Antibody Fv variants against a DUF4388 domain-containing protein

The surface covered by this antibody fragment lay mostly on two loops of its target, a DUF4388 domain-containing protein from Rhodobacterales. One loop carried adjacent aspartates, and the other ran from a tryptophan through a stretch of small residues. Charged side chains on nearby strands completed the site.

Target sequence: MPVDLFDDQTAGLESPPTRIFEITPDDGTDLPFVTRALNAATSGEVRITTLGGDTATLYVAAGAVIPIRASRVWATGTVASGLRGLL

Starting Fv: VH: QVQLQQSGPRLVRPSQTLSLTCAISGDSVSNRGAFWSWIRQSPSRGLEWLGRTRLLYEWQNYYAVSVKSRITVNPDTSRNQFTLQLNSVTPEDTALYYCARGGDDSGAGTGFGYWGQGTLVTVSS VL: QSALTQPASVSGSPGQSITISCTGTSSDVSNLEAVSWYQQHPDKAPKVLLYDVSKRPSGVSSRFSGSKSGNTASLTISGLQAEDQADYHCSSPAKGSTAVFGGGTKLTVL

Predicted starting complex, target first:
């Protein structure tokens, strides 16, 4: 294990993510974790529900990291692919 | 206007493969905003969603658990259509089969805004 | 056995309002976040009435309205008319990128 020079600090919402998971857009199921950010392999629209309860479409450029607390990524309205949730 | 026109045989013998086609006009099967589904209706089970195909990065297919081992939904971009194949049919597969389009640009959200005319398929000897 | 339960039949008189329920019976459809409703006349394909719980497609009468509470979605038809006599189906996305339909409700206009 590499040494973590920041292992004695508590992570906040603005901290660099330390976990990542693959997102399969799904109209019927929430994400397993509320994200701190999203990333996509291809550019396009991503339809999400946020922790605050808003459902809307946002555009994610390929490779970009969009800080947002998403609770669901919908299959309907999502055309970007290779989606990742960052924690 | 999106229209879905179904075709295929109305009688299939047990153990054979049921094959149906849904021709699309007014849209492309490659429309990334659209979902292309097969749904059947019988007196004993009502409406039953069977599966769908959708183009995202690549074609993604999802199937109902009840038919997952026997079903294939295939897009055909050159003919602008999609097909249902259901293998090893039994008389319990006798139903009225519909193709349907969903997607956020249909004005029906996650629902099915456009339906084919229906094809009654009977499975018997 | 459907993951969505509807009453088998409901009835009403012209001018009344009626409500048809759709209840999720499985964790695969809990909370009913995106329920849609379909009207089906005899020998016709279903026609979407409502989507995303309460949204109406263009061309659908404002007499049709929808709501949900917990695991139950409701379709309300106000100002009941003879042509509203039909079968009504609810549907929801389900776990694993699938979809389910309720068993259907026959509406009789007396």
């Amino acid at each position: 294990m590499p040494v973590d020079l920041f292992d004695d600090q508590t992570a906040g919402l603005e901290s660099p993510p330390t976990r990542i998971f693959e997102i399969t857009p799904d109209d019927g199921t929430d994400l397993p974790f509320v994200t701190r950010a999203l990333n996509a392999a291809t550019s396009g629209e991503v339809r999400i529900t946020t922790l605050g309860g808003d459902t809307a479409t946002l555009y994610v450029a390929a490779g970009a990291v969009i800080p947002i607390r998403a609770s669901r990524v919908w299959a309907t309205g999502t055309v970007a692919s290779g989606l990742r949730g960052l924690l | 206007q999106v229209q879905l026109q179904q075709s295929g045989p109305r009688l299939v013998r047990p153990s054979q493969t049921l094959s149906l086609t849904c021709a699309i006009s007014g849209d492309s099967v490659s429309n990334r905003g659209a979902f292309w589904s097969w749904i059947r209706q019988s007196p004993s089970r009502g409406l039953e969603w069977l599966g769908r195909t959708r183009l995202l990065y690549e074609w993604q297919n999802y199937y109902a658990v009840s038919v997952k081992s026997r079903i294939t939904v295939n897009p055909d971009t050159s003919r602008n259509q999609f097909t249902l194949q259901l293998n090893s049919v039994t008389p319990e597969d006798t139903a009225l089969y519909y193709c349907a389009r969903g997607g956020d640009d249909s004005g029906a959200g996650t629902g099915f805004g456009y339906w084919g005319q229906g094809t009654l398929v009977t499975v018997s000897s | 056995q459907s993951a969505l339960t509807q009453p088998a039949s409901v009835s009403g008189s012209p001018g009344q309002s009626i409500t048809i329920s759709c209840t999720g019976t499985s964790s695969d459809v809990s909370n009913l976040e995106a329920v849609s409703w379909y009207q089906q006349h005899p020998d016709k394909a279903p026609k979407v009435l409502l989507y995303d719980v309460s949204k109406r497609p263009s061309g659908v009468s404002s007499r049709f309205s929808g709501s949900k509470s917990g695991n139950t979605a409701s379709l309300t038809i106000s100002g009941l008319q003879a042509e509203d006599q039909a079968d009504y189906h609810c549907s929801s996305p389900a776990k694993g990128s699938t979809a389910v339909f309720g068993g259907g409700t026959k509406l009789t206009v007396l």

All structures and outcomes here were computed rather than measured, with each mutation's effect inferred from the predicted interface. Residues are numbered sequentially along each chain, without an antibody numbering scheme, and the binder's are marked heavy or light. Each candidate was made from the current lead, the best design up to that point, and compared with it.

1. Swapping in heavy p.Gly33Tyr gave a stronger predicted binder. The glycine in CDR-H1 had made no consistent contact with the target, whereas the tyrosine hydrogen-bonded to target Glu45 and lay against target Val79. Tyrosine probably suited the spot because it offered both a ring for the nonpolar valine and a hydroxyl for the carboxylate. This candidate became the current lead.

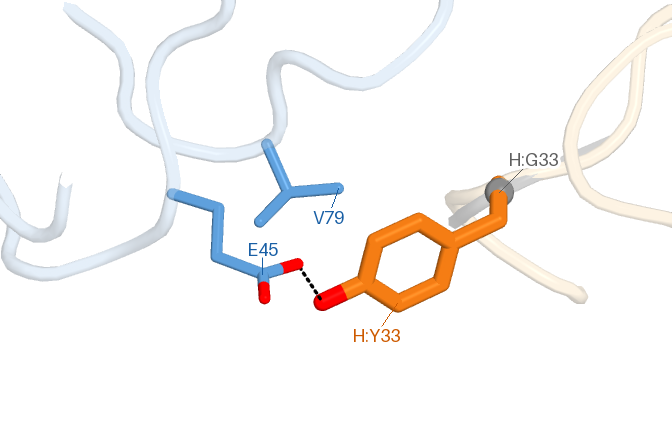
Heavy p.Gly33Tyr beside target Glu45 and Val79, with the old residue in gray, the new side chain in orange and target residues in blue. These views use one predicted model apiece and draw its polar contacts as dashes; the text counts only contacts that most of the models share.

2. Light p.Ser97Asn was predicted to make the binder much tighter than the current lead. The serine in CDR-L3 had used its backbone to hydrogen-bond to target Asp26. Asparagine kept that bond, rested against Asp26 and added a hydrogen bond to the backbone of target Pro25. The longer amide side chain apparently reached a part of the loop that the serine hydroxyl could not. The mutation was carried forward.

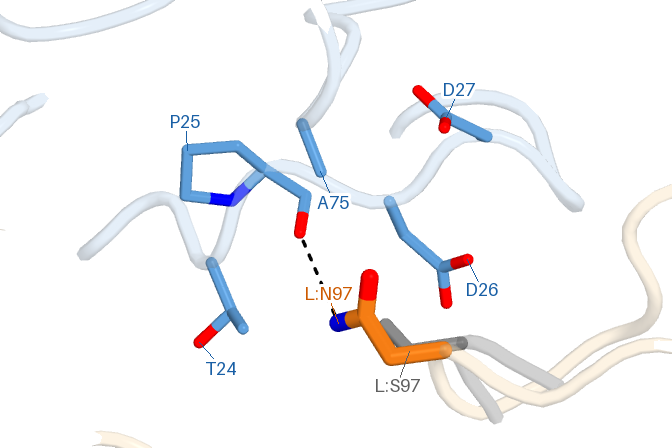
Light p.Ser97Asn with target Thr24, Pro25, Asp26, Asp27 and Ala75.

3. The heavy p.Thr110Asp change seemed to hurt predicted binding. The threonine in CDR-H3 had nestled against target Asp27, Trp74 and Thr76. Aspartate retained only the packing with Thr76 and brought a negative charge close to Asp27. Lost packing and charge repulsion were the likely costs, and a new contact between heavy Tyr33 and target Glu45 did not compensate. Threonine stayed.

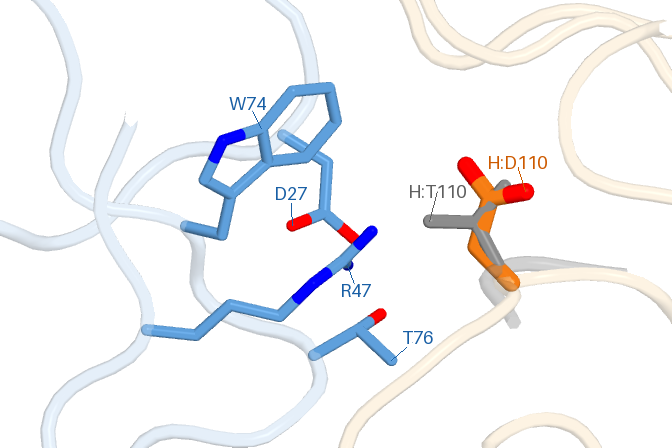
Heavy p.Thr110Asp with target Asp27, Arg47, Trp74 and Thr76.

4. Predicted binding with light p.Pro93Ile worsened sharply. The proline had sat against target Asp27, and isoleucine touched both Asp27 and Trp74. Light Glu33 also gained a salt bridge to target Arg72, and light Asn97 a hydrogen bond to the target Asp27 backbone. However, heavy Thr110 lost its contact with target Asp27, and light Gly96 its backbone hydrogen bond to target Asp26. Proline restricts the backbone and may have held CDR-L3 in a shape that mattered more than the added contacts. The candidate was set aside.

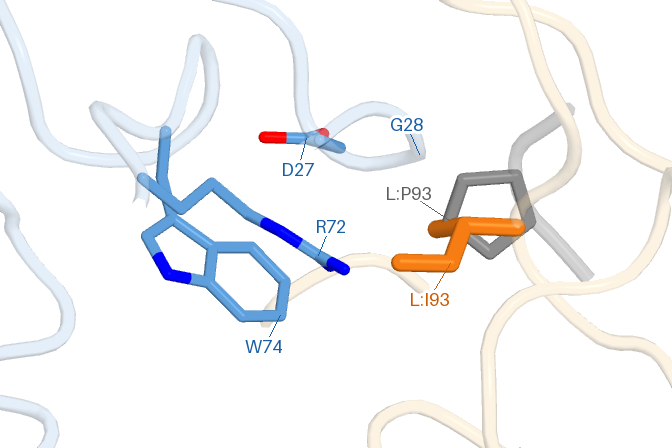
Light p.Pro93Ile with target Asp27, Gly28, Arg72 and Trp74.

5. Given heavy p.Arg54Lys, binding was expected to be greatly diminished. The arginine in CDR-H2 had hydrogen-bonded to the backbone of target Thr78, while lysine only grazed target Ala75 and Thr78. Both side chains are positive, so the difference probably lay in the reach and hydrogen-bonding geometry of the guanidinium group. Heavy Leu56 picked up a contact with target Pro25 without making good the loss, and the current lead kept its arginine.

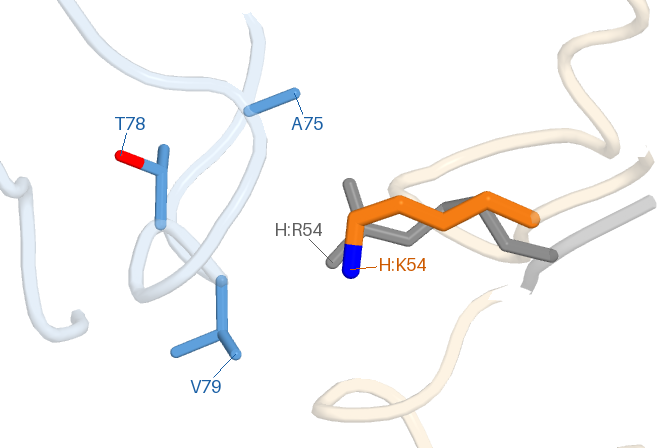
Heavy p.Arg54Lys with target Ala75, Thr78 and Val79.

6. The candidate combining heavy p.Asp104Thr, heavy p.Ala108Val and light p.Ala94Gly was probably indistinguishable from the current lead in modelled binding. Before and after, heavy position 104 only brushed target Thr76, heavy position 108 had no lasting contact, and light position 94 skimmed target Asp26 and Gly28. Such marginal positions seemed to have little to gain or lose, although opposing effects could have cancelled. None of the mutations was kept.

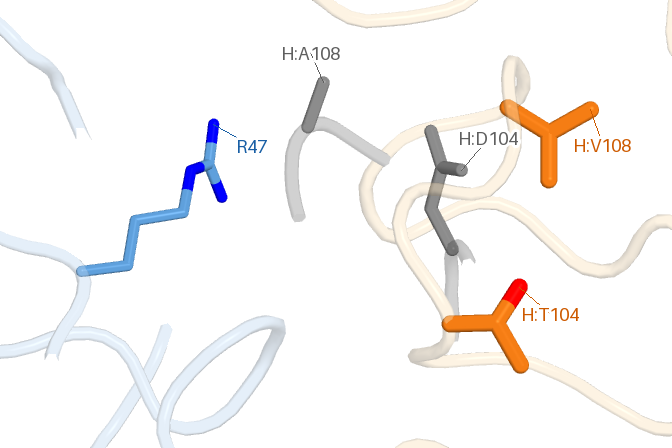
Heavy p.Asp104Thr and p.Ala108Val with target Arg47.

7. With heavy p.Gly107Pro swapped in, the Fv was predicted to bind much like the current lead. Neither glycine nor proline made a persistent contact with the target. Exchanging the most flexible residue for the most constrained can disturb a loop, but this part of CDR-H3 appeared to accommodate it. The current lead was unchanged.

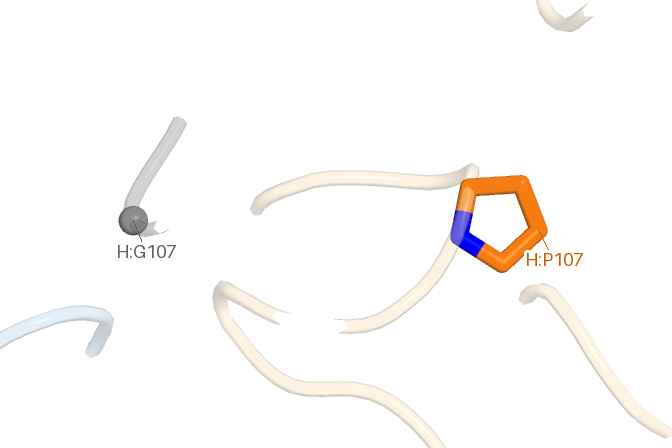
Heavy p.Gly107Pro, with the old binder laid onto the new pose and no target residue near enough to draw.

8. Together, heavy p.Arg32Val, heavy p.Gly103Ser and light p.Lys95Leu were predicted to make the binder much looser. In the current lead, heavy Arg32 had lightly touched target Val79, heavy Gly103 had grazed target Thr76, and light Lys95 had leaned on target Thr29. The candidate could not be placed reliably on the target, so there were no new contacts to interpret. Removing positive charges near a partly acidic surface or replacing a loop glycine might have contributed, but no single mutation could be blamed. All were dropped.

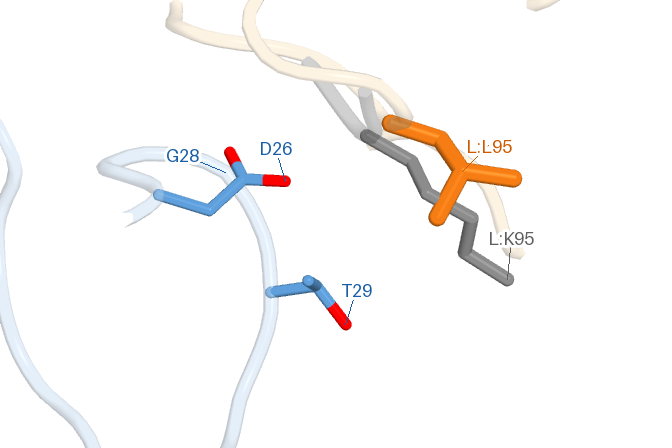
Light p.Lys95Leu with target Asp26, Gly28 and Thr29, the variant laid onto the earlier design's pose.

9. The combination of heavy p.Tyr57Ser, heavy p.Gly102Ser and light p.Ala94Asn seemed to help predicted binding. Little changed at the mutated sites: heavy position 57 still brushed target Ser81, heavy position 102 still lacked a stable contact, and light position 94 still skimmed target Asp26 and Gly28. The gain appeared at light Asn31 in CDR-L1, which now lay against target Gly28 and hydrogen-bonded to its backbone and to target Arg72. That suggested an indirect adjustment of the loops, though it could not be assigned to any one mutation. All three passed into the current lead.

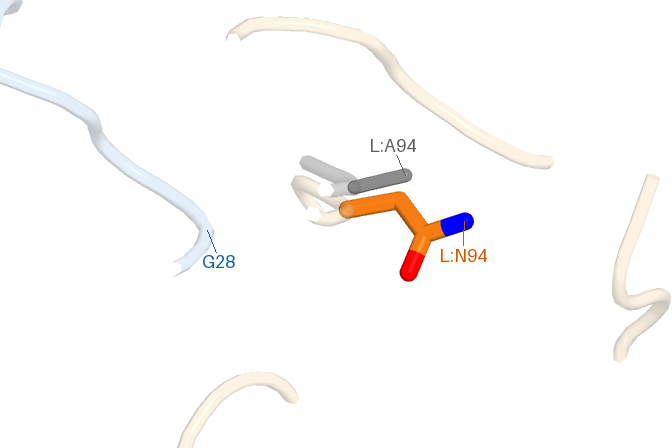
Light p.Ala94Asn with target Gly28.

10. Computed binding with light p.Lys95Arg held about level. In this lead the lysine made only glancing contact with target Asp26, Gly28 and Thr29, and arginine did the same. The positive charge was preserved, and the guanidinium group found no new partner, which probably explained the lack of effect. Lysine was retained.

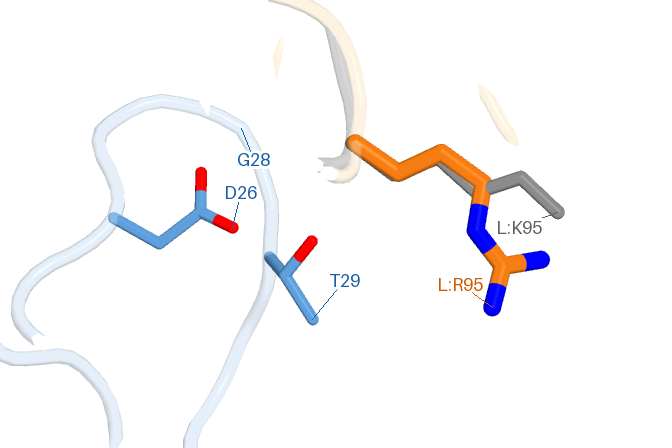
Light p.Lys95Arg with target Asp26, Gly28 and Thr29.

11. Given light p.Asn97Ser, a return to the starting residue, binding was expected to be diminished. Serine preserved the backbone hydrogen bond to target Asp26, but gave up the packing against it and the bond to the target Pro25 backbone. Elsewhere, light Glu33 settled against target Trp74, and light Lys55 came near the similarly charged target Arg47. The reversal supported the inference from candidate 2 that the asparagine side chain itself mattered, and it stayed in the current lead.

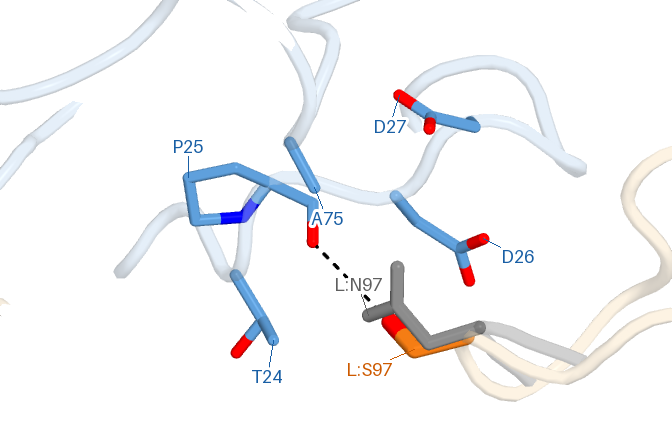
Light p.Asn97Ser with target Thr24, Pro25, Asp26, Asp27 and Ala75.

12. Heavy p.Asp104Leu was probably indistinguishable from the current lead in predicted affinity. The aspartate had rested on target Thr76, and leucine extended that contact to target Arg47 and Gly77. Meanwhile, the salt bridge between light Asp52 and target Arg47 disappeared. The extra packing may simply have been traded for the lost charge pair. The mutation was not taken forward.

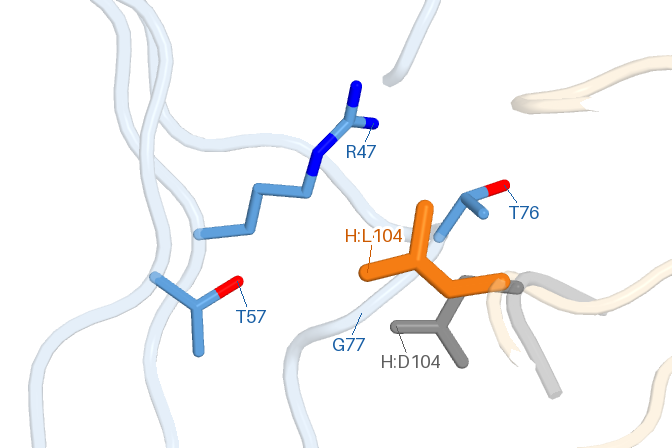
Heavy p.Asp104Leu with target Arg47, Thr57, Thr76 and Gly77.

13. Swapping in heavy p.Gly103Ser, heavy p.Thr110Glu and light p.Asn94Leu gave a far weaker predicted binder. Heavy position 103 and light position 94 kept their faint contacts, but heavy Glu110 held none of threonine's packing with target Asp27, Trp74 and Thr76. Light Asn31 also lost its hold on target Gly28. New contacts from heavy Arg32, heavy Tyr33 and light Glu33, to target Val79, Glu45 and Trp74 respectively, did not make up the difference. An acid at heavy position 110 recalled candidate 3, but heavy Ser103 had also been present in candidate 8, so the cause remained unresolved. The candidate was discarded.

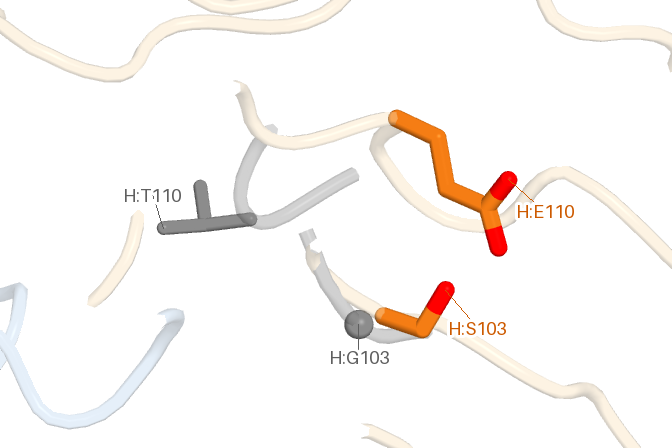
Heavy p.Thr110Glu and p.Gly103Ser, with the old binder laid onto the new pose and no target residue near enough to draw.

14. Heavy p.Arg54Gln, heavy p.Thr110Ser and light p.Gly96His together were predicted to make the binder much looser. Heavy Gln54 lost arginine's bond to the target Thr78 backbone and found no lasting substitute. Heavy Ser110, lacking threonine's methyl group, left target Trp74 and only grazed Asp27 and Thr76. Light His96 kept the backbone hydrogen bond to target Asp26. The heavy-chain losses were plausible causes, in line with candidates 3 and 5, but the mutations were not separated. The current lead stood.

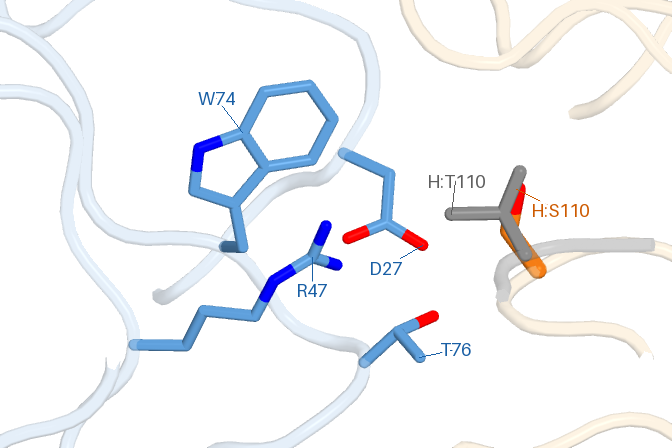
Heavy p.Thr110Ser with target Asp27, Arg47, Trp74 and Thr76.

15. The heavy p.Phe35Leu change seemed to do essentially nothing to predicted binding. The phenylalanine ring had covered target Ala75 and Thr76, whereas leucine scarcely reached Thr76. Heavy Arg54, however, gained a hydrogen bond to the target Ala75 backbone, and the backbone of light Gly96 gained one to target Thr29. These may have offset the reduced packing. Phenylalanine was kept.

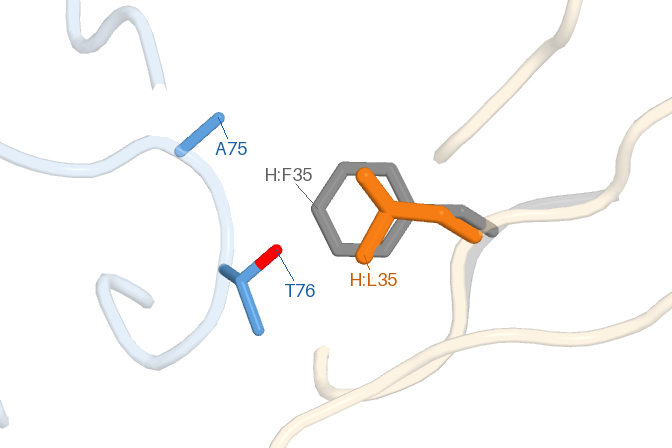
Heavy p.Phe35Leu with target Ala75 and Thr76.

Candidate 9 was the best design overall. It carried heavy p.Gly33Tyr, p.Tyr57Ser and p.Gly102Ser with light p.Ala94Asn and p.Ser97Asn. Its interface was modelled with confidence, and its predicted binding was far better than that of the starting Fv.

Final Fv: VH: QVQLQQSGPRLVRPSQTLSLTCAISGDSVSNRYAFWSWIRQSPSRGLEWLGRTRLLSEWQNYYAVSVKSRITVNPDTSRNQFTLQLNSVTPEDTALYYCARSGDDSGAGTGFGYWGQGTLVTVSS VL: QSALTQPASVSGSPGQSITISCTGTSSDVSNLEAVSWYQQHPDKAPKVLLYDVSKRPSGVSSRFSGSKSGNTASLTISGLQAEDQADYHCSSPNKGNTAVFGGGTKLTVL

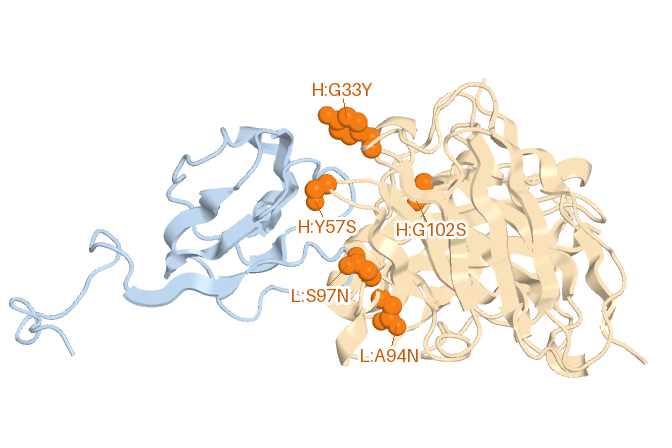
The whole final complex, with the target in pale blue, the binder in pale orange and the side chains that differ from the start as orange spheres.

Taken together, the predictions favored side chains that could hydrogen-bond to the exposed backbone of the target's loops: arginine at heavy 54 for target Thr78, and asparagine at light 97 for target Pro25. They also favored tyrosine at heavy 33 to span target Glu45 and Val79, a compact, neutral threonine at heavy 110 against target Asp27, Trp74 and Thr76, and proline at light 93 beside target Asp27. Around these, light Asn31 engaged target Gly28 and Arg72, light Asp52 paired with target Arg47, and heavy Leu56 and light Ala34 supplied packing, although none of these supporting residues was mutated.

The tested substitutions at heavy 35, 104 and 107, and arginine at light 95, made little predicted difference. The predictions argued against an acid at heavy 110, lysine at heavy 54, serine at light 97 and isoleucine at light 93. Serine at heavy 103 was suspect, but appeared only in combinations. Added bulk was not enough on this surface: larger side chains that gained contacts while existing polar bonds were lost brought no predicted benefit.